The starting design is a nanobody (VHH) that sits against helices and neighbouring loops of a CheY protein, or CheY-like receiver domain, from Flavobacteriaceae.

Target: MTETTICIIDDDKIYQSLTKKMLLRFHENSNILQFMNGKEALEYFRSKIYQNEHLPRIVLLDINMPVMDGWEFLGKLEELETDFKSIKIHIVSSSIAIADMEKAKGNHNIASYITKPIRLDIIKNLFS

Starting nanobody: EVQLVESGGGLVQAGGSLRLSCVASGIDLSDSVLAWYRQPPGNERDWVATIFEEETLYADSVKGRFTVSRDNAKNTLYLQMNSLEPEDTATYYCWDDFKGIWGQGTLVTVSS

Computed backbone of the complex, before any changes:
Amino acid sequence: MTETTICIIDDDKIYQSLTKKMLLRFHENSNILQFMNGKEALEYFRSKIYQNEHLPRIVLLDINMPVMDGWEFLGKLEELETDFKSIKIHIVSSSIAIADMEKAKGNHNIASYITKPIRLDIIKNLFS
Amino acid sequence: EVQLVESGGGLVQAGGSLRLSCVASGIDLSDSVLAWYRQPPGNERDWVATIFEEETLYADSVKGRFTVSRDNAKNTLYLQMNSLEPEDTATYYCWDDFKGIWGQGTLVTVSS
């Protein structure tokens, strides 16, 4: 049985816990990686890419985070790897700013823009 | 048969408090993701608060003023709203995320 690795990048501890619990409810064998900011997440991805190791299949990426925000993380990740076909990156944000939504729409590496809080029907669709 | 019924809305002056209730029938609210949403007049429905197990999450606009809770024995979800502002005027809906069910809404009007 192949485990799916899902990465949650969000500085909100309660949101991290809630999202993990909801994900495991549907895919109890999923491997959940959690990072509190973009810098920690980028260090992980940089190491995996350098070592030619498996990357998470699904990334739930918050925009507004301290240290390194979600746009900065995505930009630096794109500098390391130009082909994200194995990774589904979803923006999950409380931001309803038109500029953020348009920026996500214009980036072909972003699978979707999800307004917080993430709902169960959205979680089900992450695995289809 | 299965329904969520909100109550407790009404007219209140700014700075006041209200407690909303959402009573479920035909379903069990325990072990579900429950939320409050609100729809200001002429606007889209906005998320307010979520409760799952022991964890609660709030929209920034209500953090510190609103408290979501539930009583599993009464199969009821609550929203305690304090320090109300005119911007809190809206129809408030409860939502059971696992069942995909909305309540009918209860109107809260905050006057200045």
């Amino acid at each position: 049985m192949t485990e799916t690795t899902i990465c949650i990048i969000d500085d909100d501890k309660i949101y991290q816990s809630l999202t993990k619990k909801m994900l495991l409810r549907f895919h109890e064998n999923s491997n959940i990686l959690q990072f509190m900011n973009g810098k920690e997440a980028l260090e992980y991805f940089r190491s995996k890419i350098y070592q030619n190791e498996h990357l998470p299949r699904i990334v739930l990426l918050d925009i507004n985070m301290p240290v390194m925000d979600g746009w900065e993380f995505l930009g630096k990740l794109e500098e390391l790897e130009t082909d994200f076909k194995s990774i589904k990156i979803h923006i999950v944000s409380s931001s309803i700013a038109i500029a953020d939504m348009e920026k996500a729409k214009g980036n072909h590496n972003i699978a979707s823009y999800i307004t917080k809080p993430i709902r169960l029907d959205i979680i089900k669709n992450l695995f289809s | 048969e299965v329904q969520l019924v909100e109550s407790g809305g009404g007219l209140v002056q700014a700075g006041g408090s209200l407690r909303l209730s959402c009573v479920a029938s035909g379903i069990d609210l325990s072990d579900s993701v429950l939320a409050w949403y609100r729809q200001p007049p002429g606007n889209e429905r906005d998320w307010v608060a979520t409760i799952f197990e022991e964890e609660t999450l709030y929209a920034d606009s209500v953090k510190g003023r609103f408290t979501v809770s539930r009583d599993n024995a009464k199969n009821t979800l609550y929203l305690q709203m304090n320090s109300l502002e005119p911007e809190d005027t809206a129809t408030y809906y409860c939502w059971d995320d696992f069942k995909g069910i909305w309540g009918q809404g209860t109107l809260v009007t905050v006057s200045s």

Numbering is sequential along each chain, not an antibody scheme. In the binder's CDR2, F52 rests on target L18, K21 and M22, L57 covers target I14 and Y15, and E53, E54 and E55 form salt bridges with target K21. CDR1 reaches target M22 and R25, while CDR3 lies against target R25, R119 and L120.

All structures and outcomes here are computed, not measured. Each mutant is made from, and compared with, the best design so far, called the reference. Edited positions are always the binder's.

## Mutant 1: positions 97 and 98

D to T at position 97, with F to V at position 98, ranks lower. In the reference, D97 hydrogen-bonds to the backbone of target L120, and F98 lies against target R25 and L120. The mutant cannot be placed reliably, and either edit could be responsible.

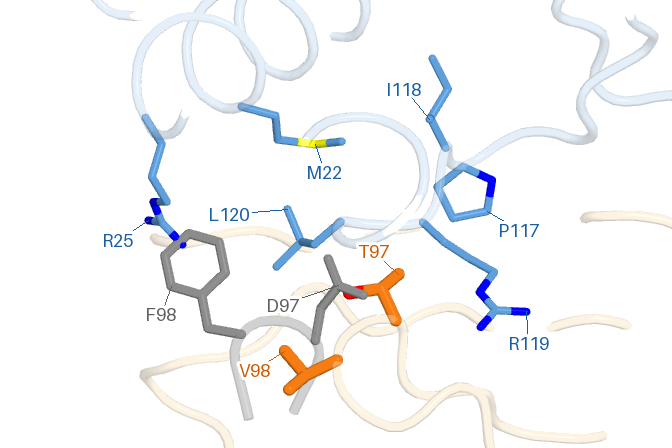
D to T at position 97 and F to V at position 98 near target R25, R119 and L120, with old side chains gray, new ones orange and target residues blue. Each close-up shows one of several predicted models, with close polar atoms joined by dashes; a bond that most other predictions lack is treated as absent in the text.

## Mutant 2: position 97

With D to R at position 97, predicted affinity is much lower. No dependable pose emerges, but arginine plausibly disrupts the aspartate's backbone hydrogen bond and brings positive charge beside target R119.

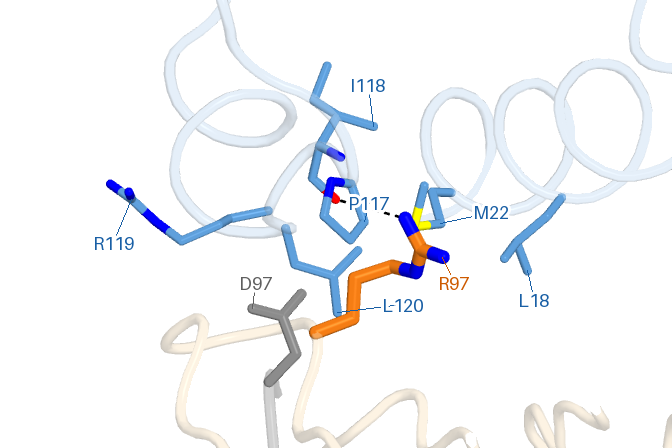
D to R at position 97, with target R119 and L120.

## Mutant 3: position 33

V to D at position 33 comes out far behind in the prediction. The valine sits on target M22, whereas the aspartate's placement is uncertain. Pressing a carboxylate against methionine probably costs hydration without supplying a polar partner.

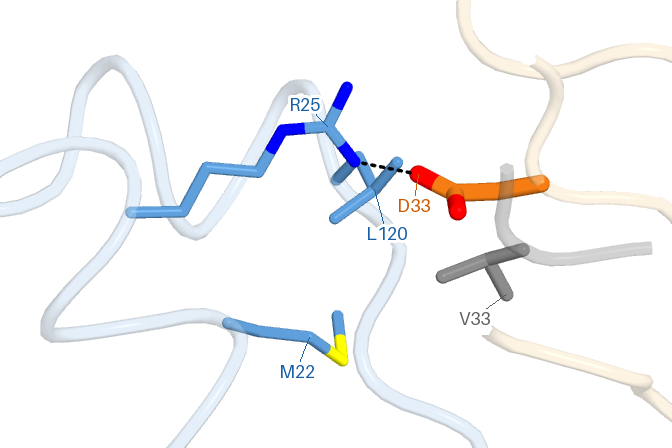
V to D at position 33, with target M22, R25 and L120.

## Mutant 4: positions 56 and 98

Combining T to M at position 56 with F to R at position 98 ranks much lower. T56 only grazes target I14, while F98 leans on target R25 and L120. Repulsion between the new arginine and target R25 is plausible, but there is no trustworthy pose and the edits are not separated.

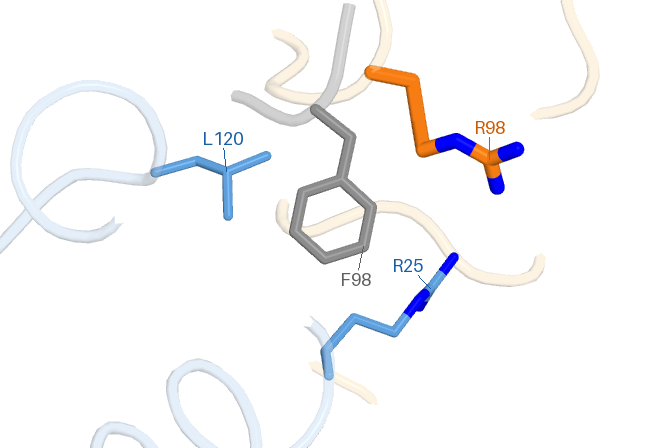
F to R at position 98, overlaid on the reference pose beside target R25 and L120.

## Mutant 5: position 55

E to M at position 55 leaves predicted affinity about the same, so the reference stays. Glutamate's salt bridge to target K21 and hydrogen bonds to target S17 and the L18 backbone give way to packing on those residues and I14. Binder F52 also loses target M22. Nonpolar contact apparently compensates for the polar bonds.

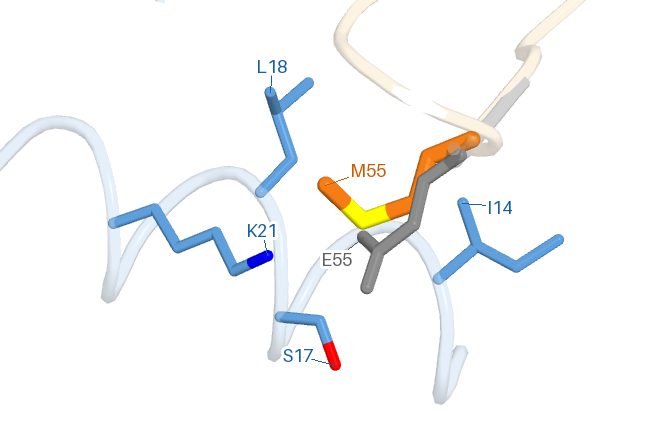
E to M at position 55, with target I14, S17, L18 and K21.

## Mutant 6: positions 53 and 55

E to G at position 53 plus E to S at position 55 falls far behind in the prediction. Both glutamates pair with target K21 in the reference, and the mutant has no well-defined pose. Unlike methionine, these small replacements probably offer little packing in exchange, and glycine may loosen the loop.

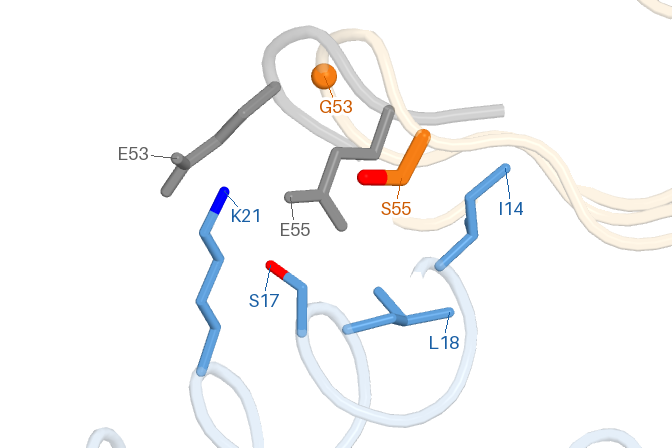
E to G at position 53 and E to S at position 55, with target S17, L18 and K21.

## Mutant 7: position 55

Predicted affinity is higher with E to L at position 55, and this becomes the reference. Leucine replaces the polar bonds with packing on target S17, L18 and K21, whose long side chain is largely hydrocarbon. Binder F52 again loses target M22. The contacts don't explain the advantage over methionine, though leucine's lower flexibility might.

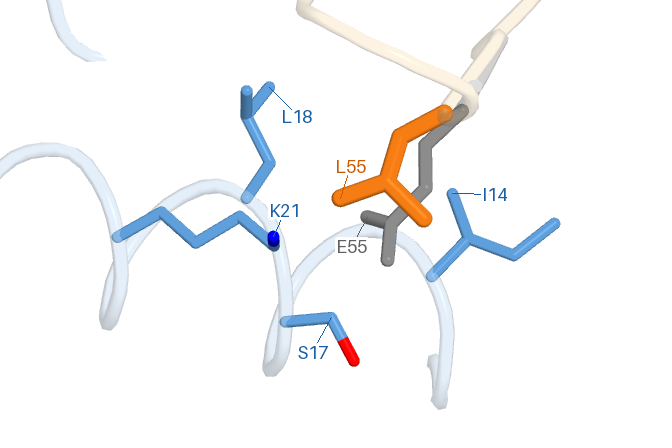
E to L at position 55, with target S17, L18 and K21.

## Mutant 8: positions 56 and 98

T to I at position 56 with F to D at position 98 ranks much higher, and both edits carry forward. Position 56 still only brushes target I14. D98 keeps contact with target L120 and turns packing on target R25 into a salt bridge, a likely contributor, although neither edit is tested alone. Elsewhere, binder V33 shifts from target M22 to L120, F52 gains target R25, and L57 gains target L18.

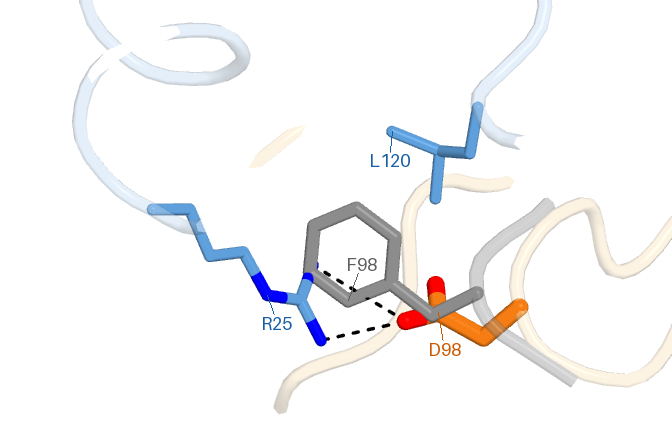
F to D at position 98, with target R25 and L120.

## Mutant 9: positions 55 and 57

L to V at position 55 and L to A at position 57 together rank level with the reference and are not kept. Valine loses target S17, alanine gives up most of the packing on target I14, Y15 and L18, and binder F52 loses target L18. Gains elsewhere may compensate, including a salt bridge from binder K63 to target D12.

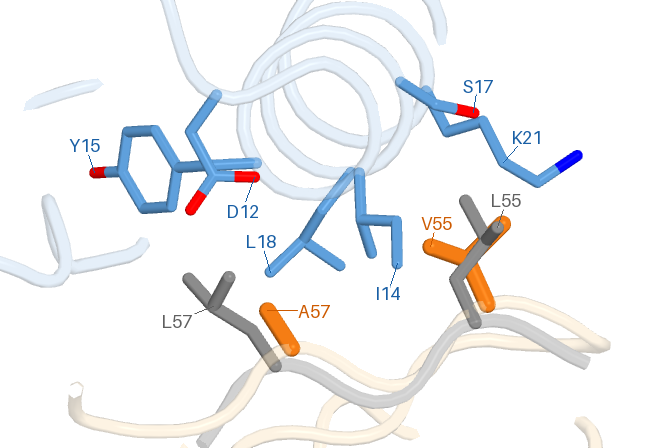
L to V at position 55 and L to A at position 57, with target I14, Y15, L18 and K21.

## Mutant 10: position 57

For L to R at position 57, predicted affinity is far lower. Leucine covers the hydrophobic patch of target I14, Y15 and L18. A long, charged side chain probably suits that surface poorly, though the mutant yields no reliable pose to inspect.

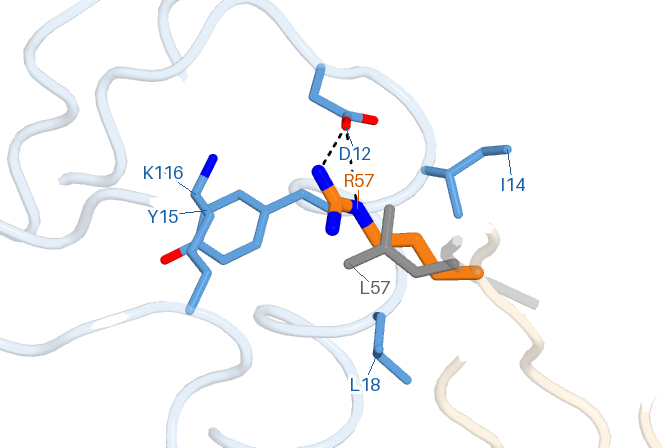
L to R at position 57, with target I14, Y15 and L18.

## Mutant 11: position 100

G to R at position 100 ranks about the same, leaving the reference in place. Glycine has no stable target contact, while arginine forms a salt bridge with target D121. Binder D97 also ends up near D121, and that repulsion may offset the benefit.

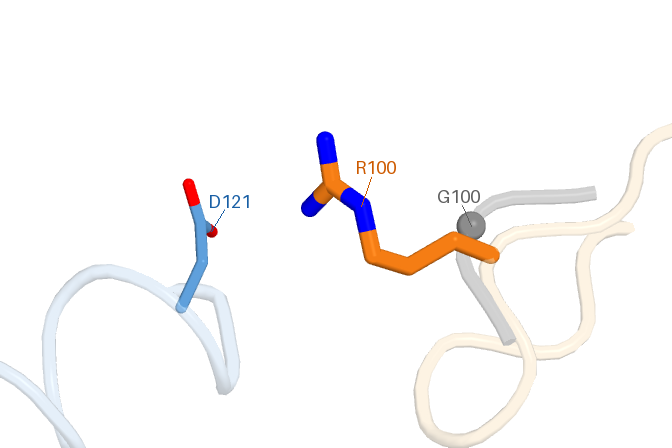
G to R at position 100, with target D121.

## Mutant 12: positions 55 and 57

L to I at both positions 55 and 57 comes out behind in the prediction. The isoleucines touch the same target residues as the leucines, so the contacts don't explain the drop. Branching nearer the backbone may fit less well at one or both sites.

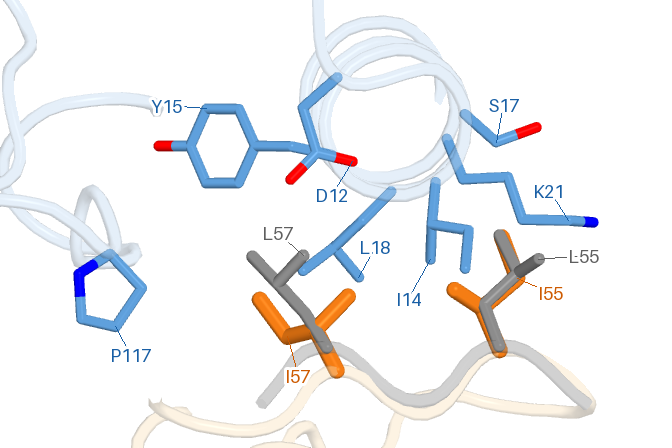
L to I at positions 55 and 57, with target I14, Y15, S17, L18 and K21.

## Mutant 13: positions 53 and 56

E to D at position 53 with I to K at position 56 ranks far lower. Position 53 retains its salt bridge to target K21, and position 56 still skims target I14. These unchanged contacts leave the large loss unexplained, and neither edit can be singled out.

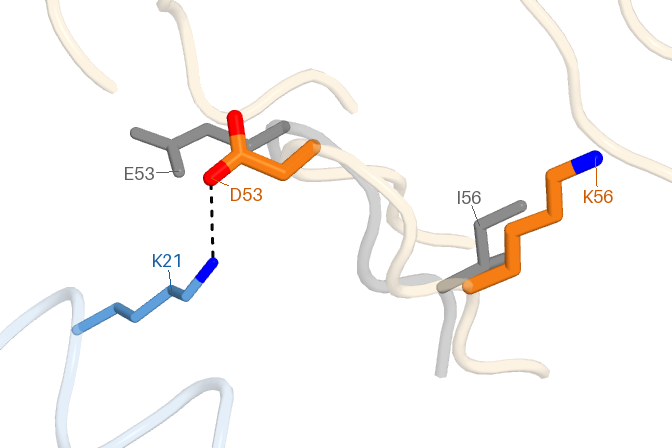
E to D at position 53 and I to K at position 56, with target K21.

## Mutant 14: positions 54 and 97

With E to P at position 54 and D to R at position 97, predicted affinity is much lower. The edits remove a salt-bridge partner of target K21 and the aspartate bonded to the target L120 backbone, and the resulting pose is uncertain. R97 alone is very costly in mutant 2, so proline's share is unknown.

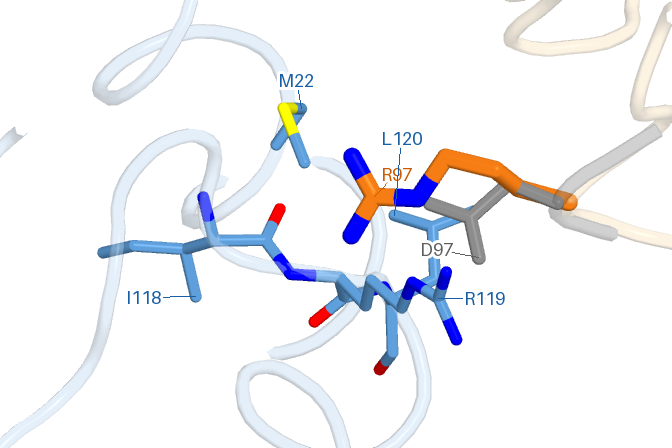
D to R at position 97, overlaid on the reference pose beside target R119 and L120.

## Mutant 15: positions 50 and 57

T to L at position 50 plus L to F at position 57 lands far behind in the prediction. T50 lightly touches target L18 and P117, beside the patch under L57. Enlarging both may crowd the interface, although no convincing pose is available to check this.

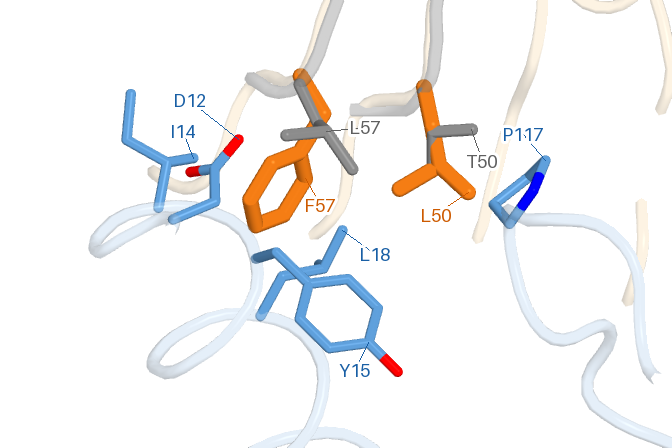
T to L at position 50 and L to F at position 57, overlaid on the reference pose near target I14, Y15, L18 and P117.

## Mutant 16: positions 57 and 100

L to A at position 57 with G to R at position 100 comes out ahead in the prediction and becomes the reference. Alanine keeps only target Y15 from leucine's patch, while R100 adds packing and a salt bridge with target D121. As in mutant 9, binder V33 regains target M22 and binder K63 pairs with target D12, though binder D60 now also nears that negative charge. Since R100 alone is neutral, alanine appears to help in its presence, perhaps by letting the framework settle closer.

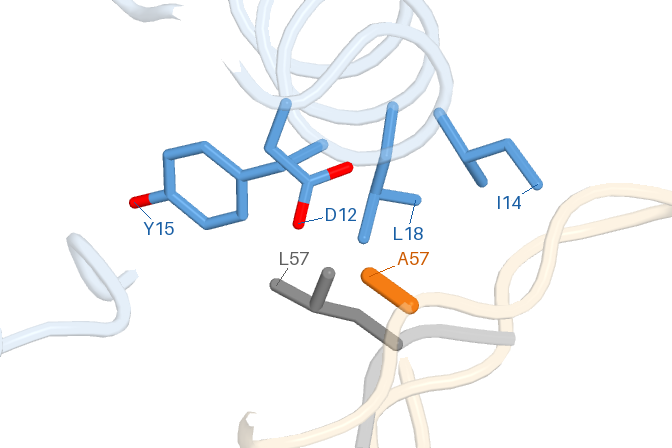
L to A at position 57, with target D12, I14, Y15 and L18.

## The resulting design

Mutant 16 is the overall best and ranks far higher than the start, with a confidently modelled interface. It carries L55, I56, A57, D98 and R100.

Final nanobody: EVQLVESGGGLVQAGGSLRLSCVASGIDLSDSVLAWYRQPPGNERDWVATIFEELIAYADSVKGRFTVSRDNAKNTLYLQMNSLEPEDTATYYCWDDDKRIWGQGTLVTVSS

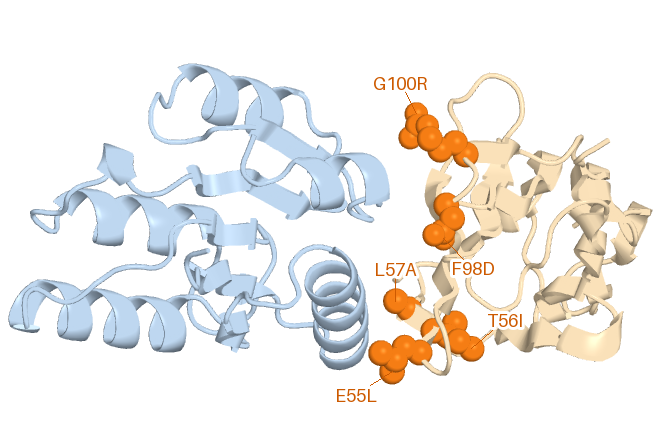
The final complex, with the target pale blue, the binder pale orange and side chains that differ from the start as orange spheres.

The predictions favor a nonpolar centre bordered by matched charges. Binder V33, F52 and L55 cover the target helix around L18, K21 and M22, with leucine the best residue tried at position 55. Binder W47 and W95 lie on target P117 and R119, though neither is varied. Position 57 suits leucine or, alongside R100, preferably alanine.

Around that centre, they favor glutamates at positions 53 and 54 facing target K21, D98 facing target R25, and D97 holding the target L120 backbone. Binder K63 and R100 meet target D12 and D121, although an added salt bridge alone need not raise predicted affinity.

The predictions argue against aspartate at position 33 and arginine at 57 or 97. Less conclusively, because the edits come in pairs, they also disfavor arginine at 98, very small residues at 53 and 55, and extra bulk at 50 and 57.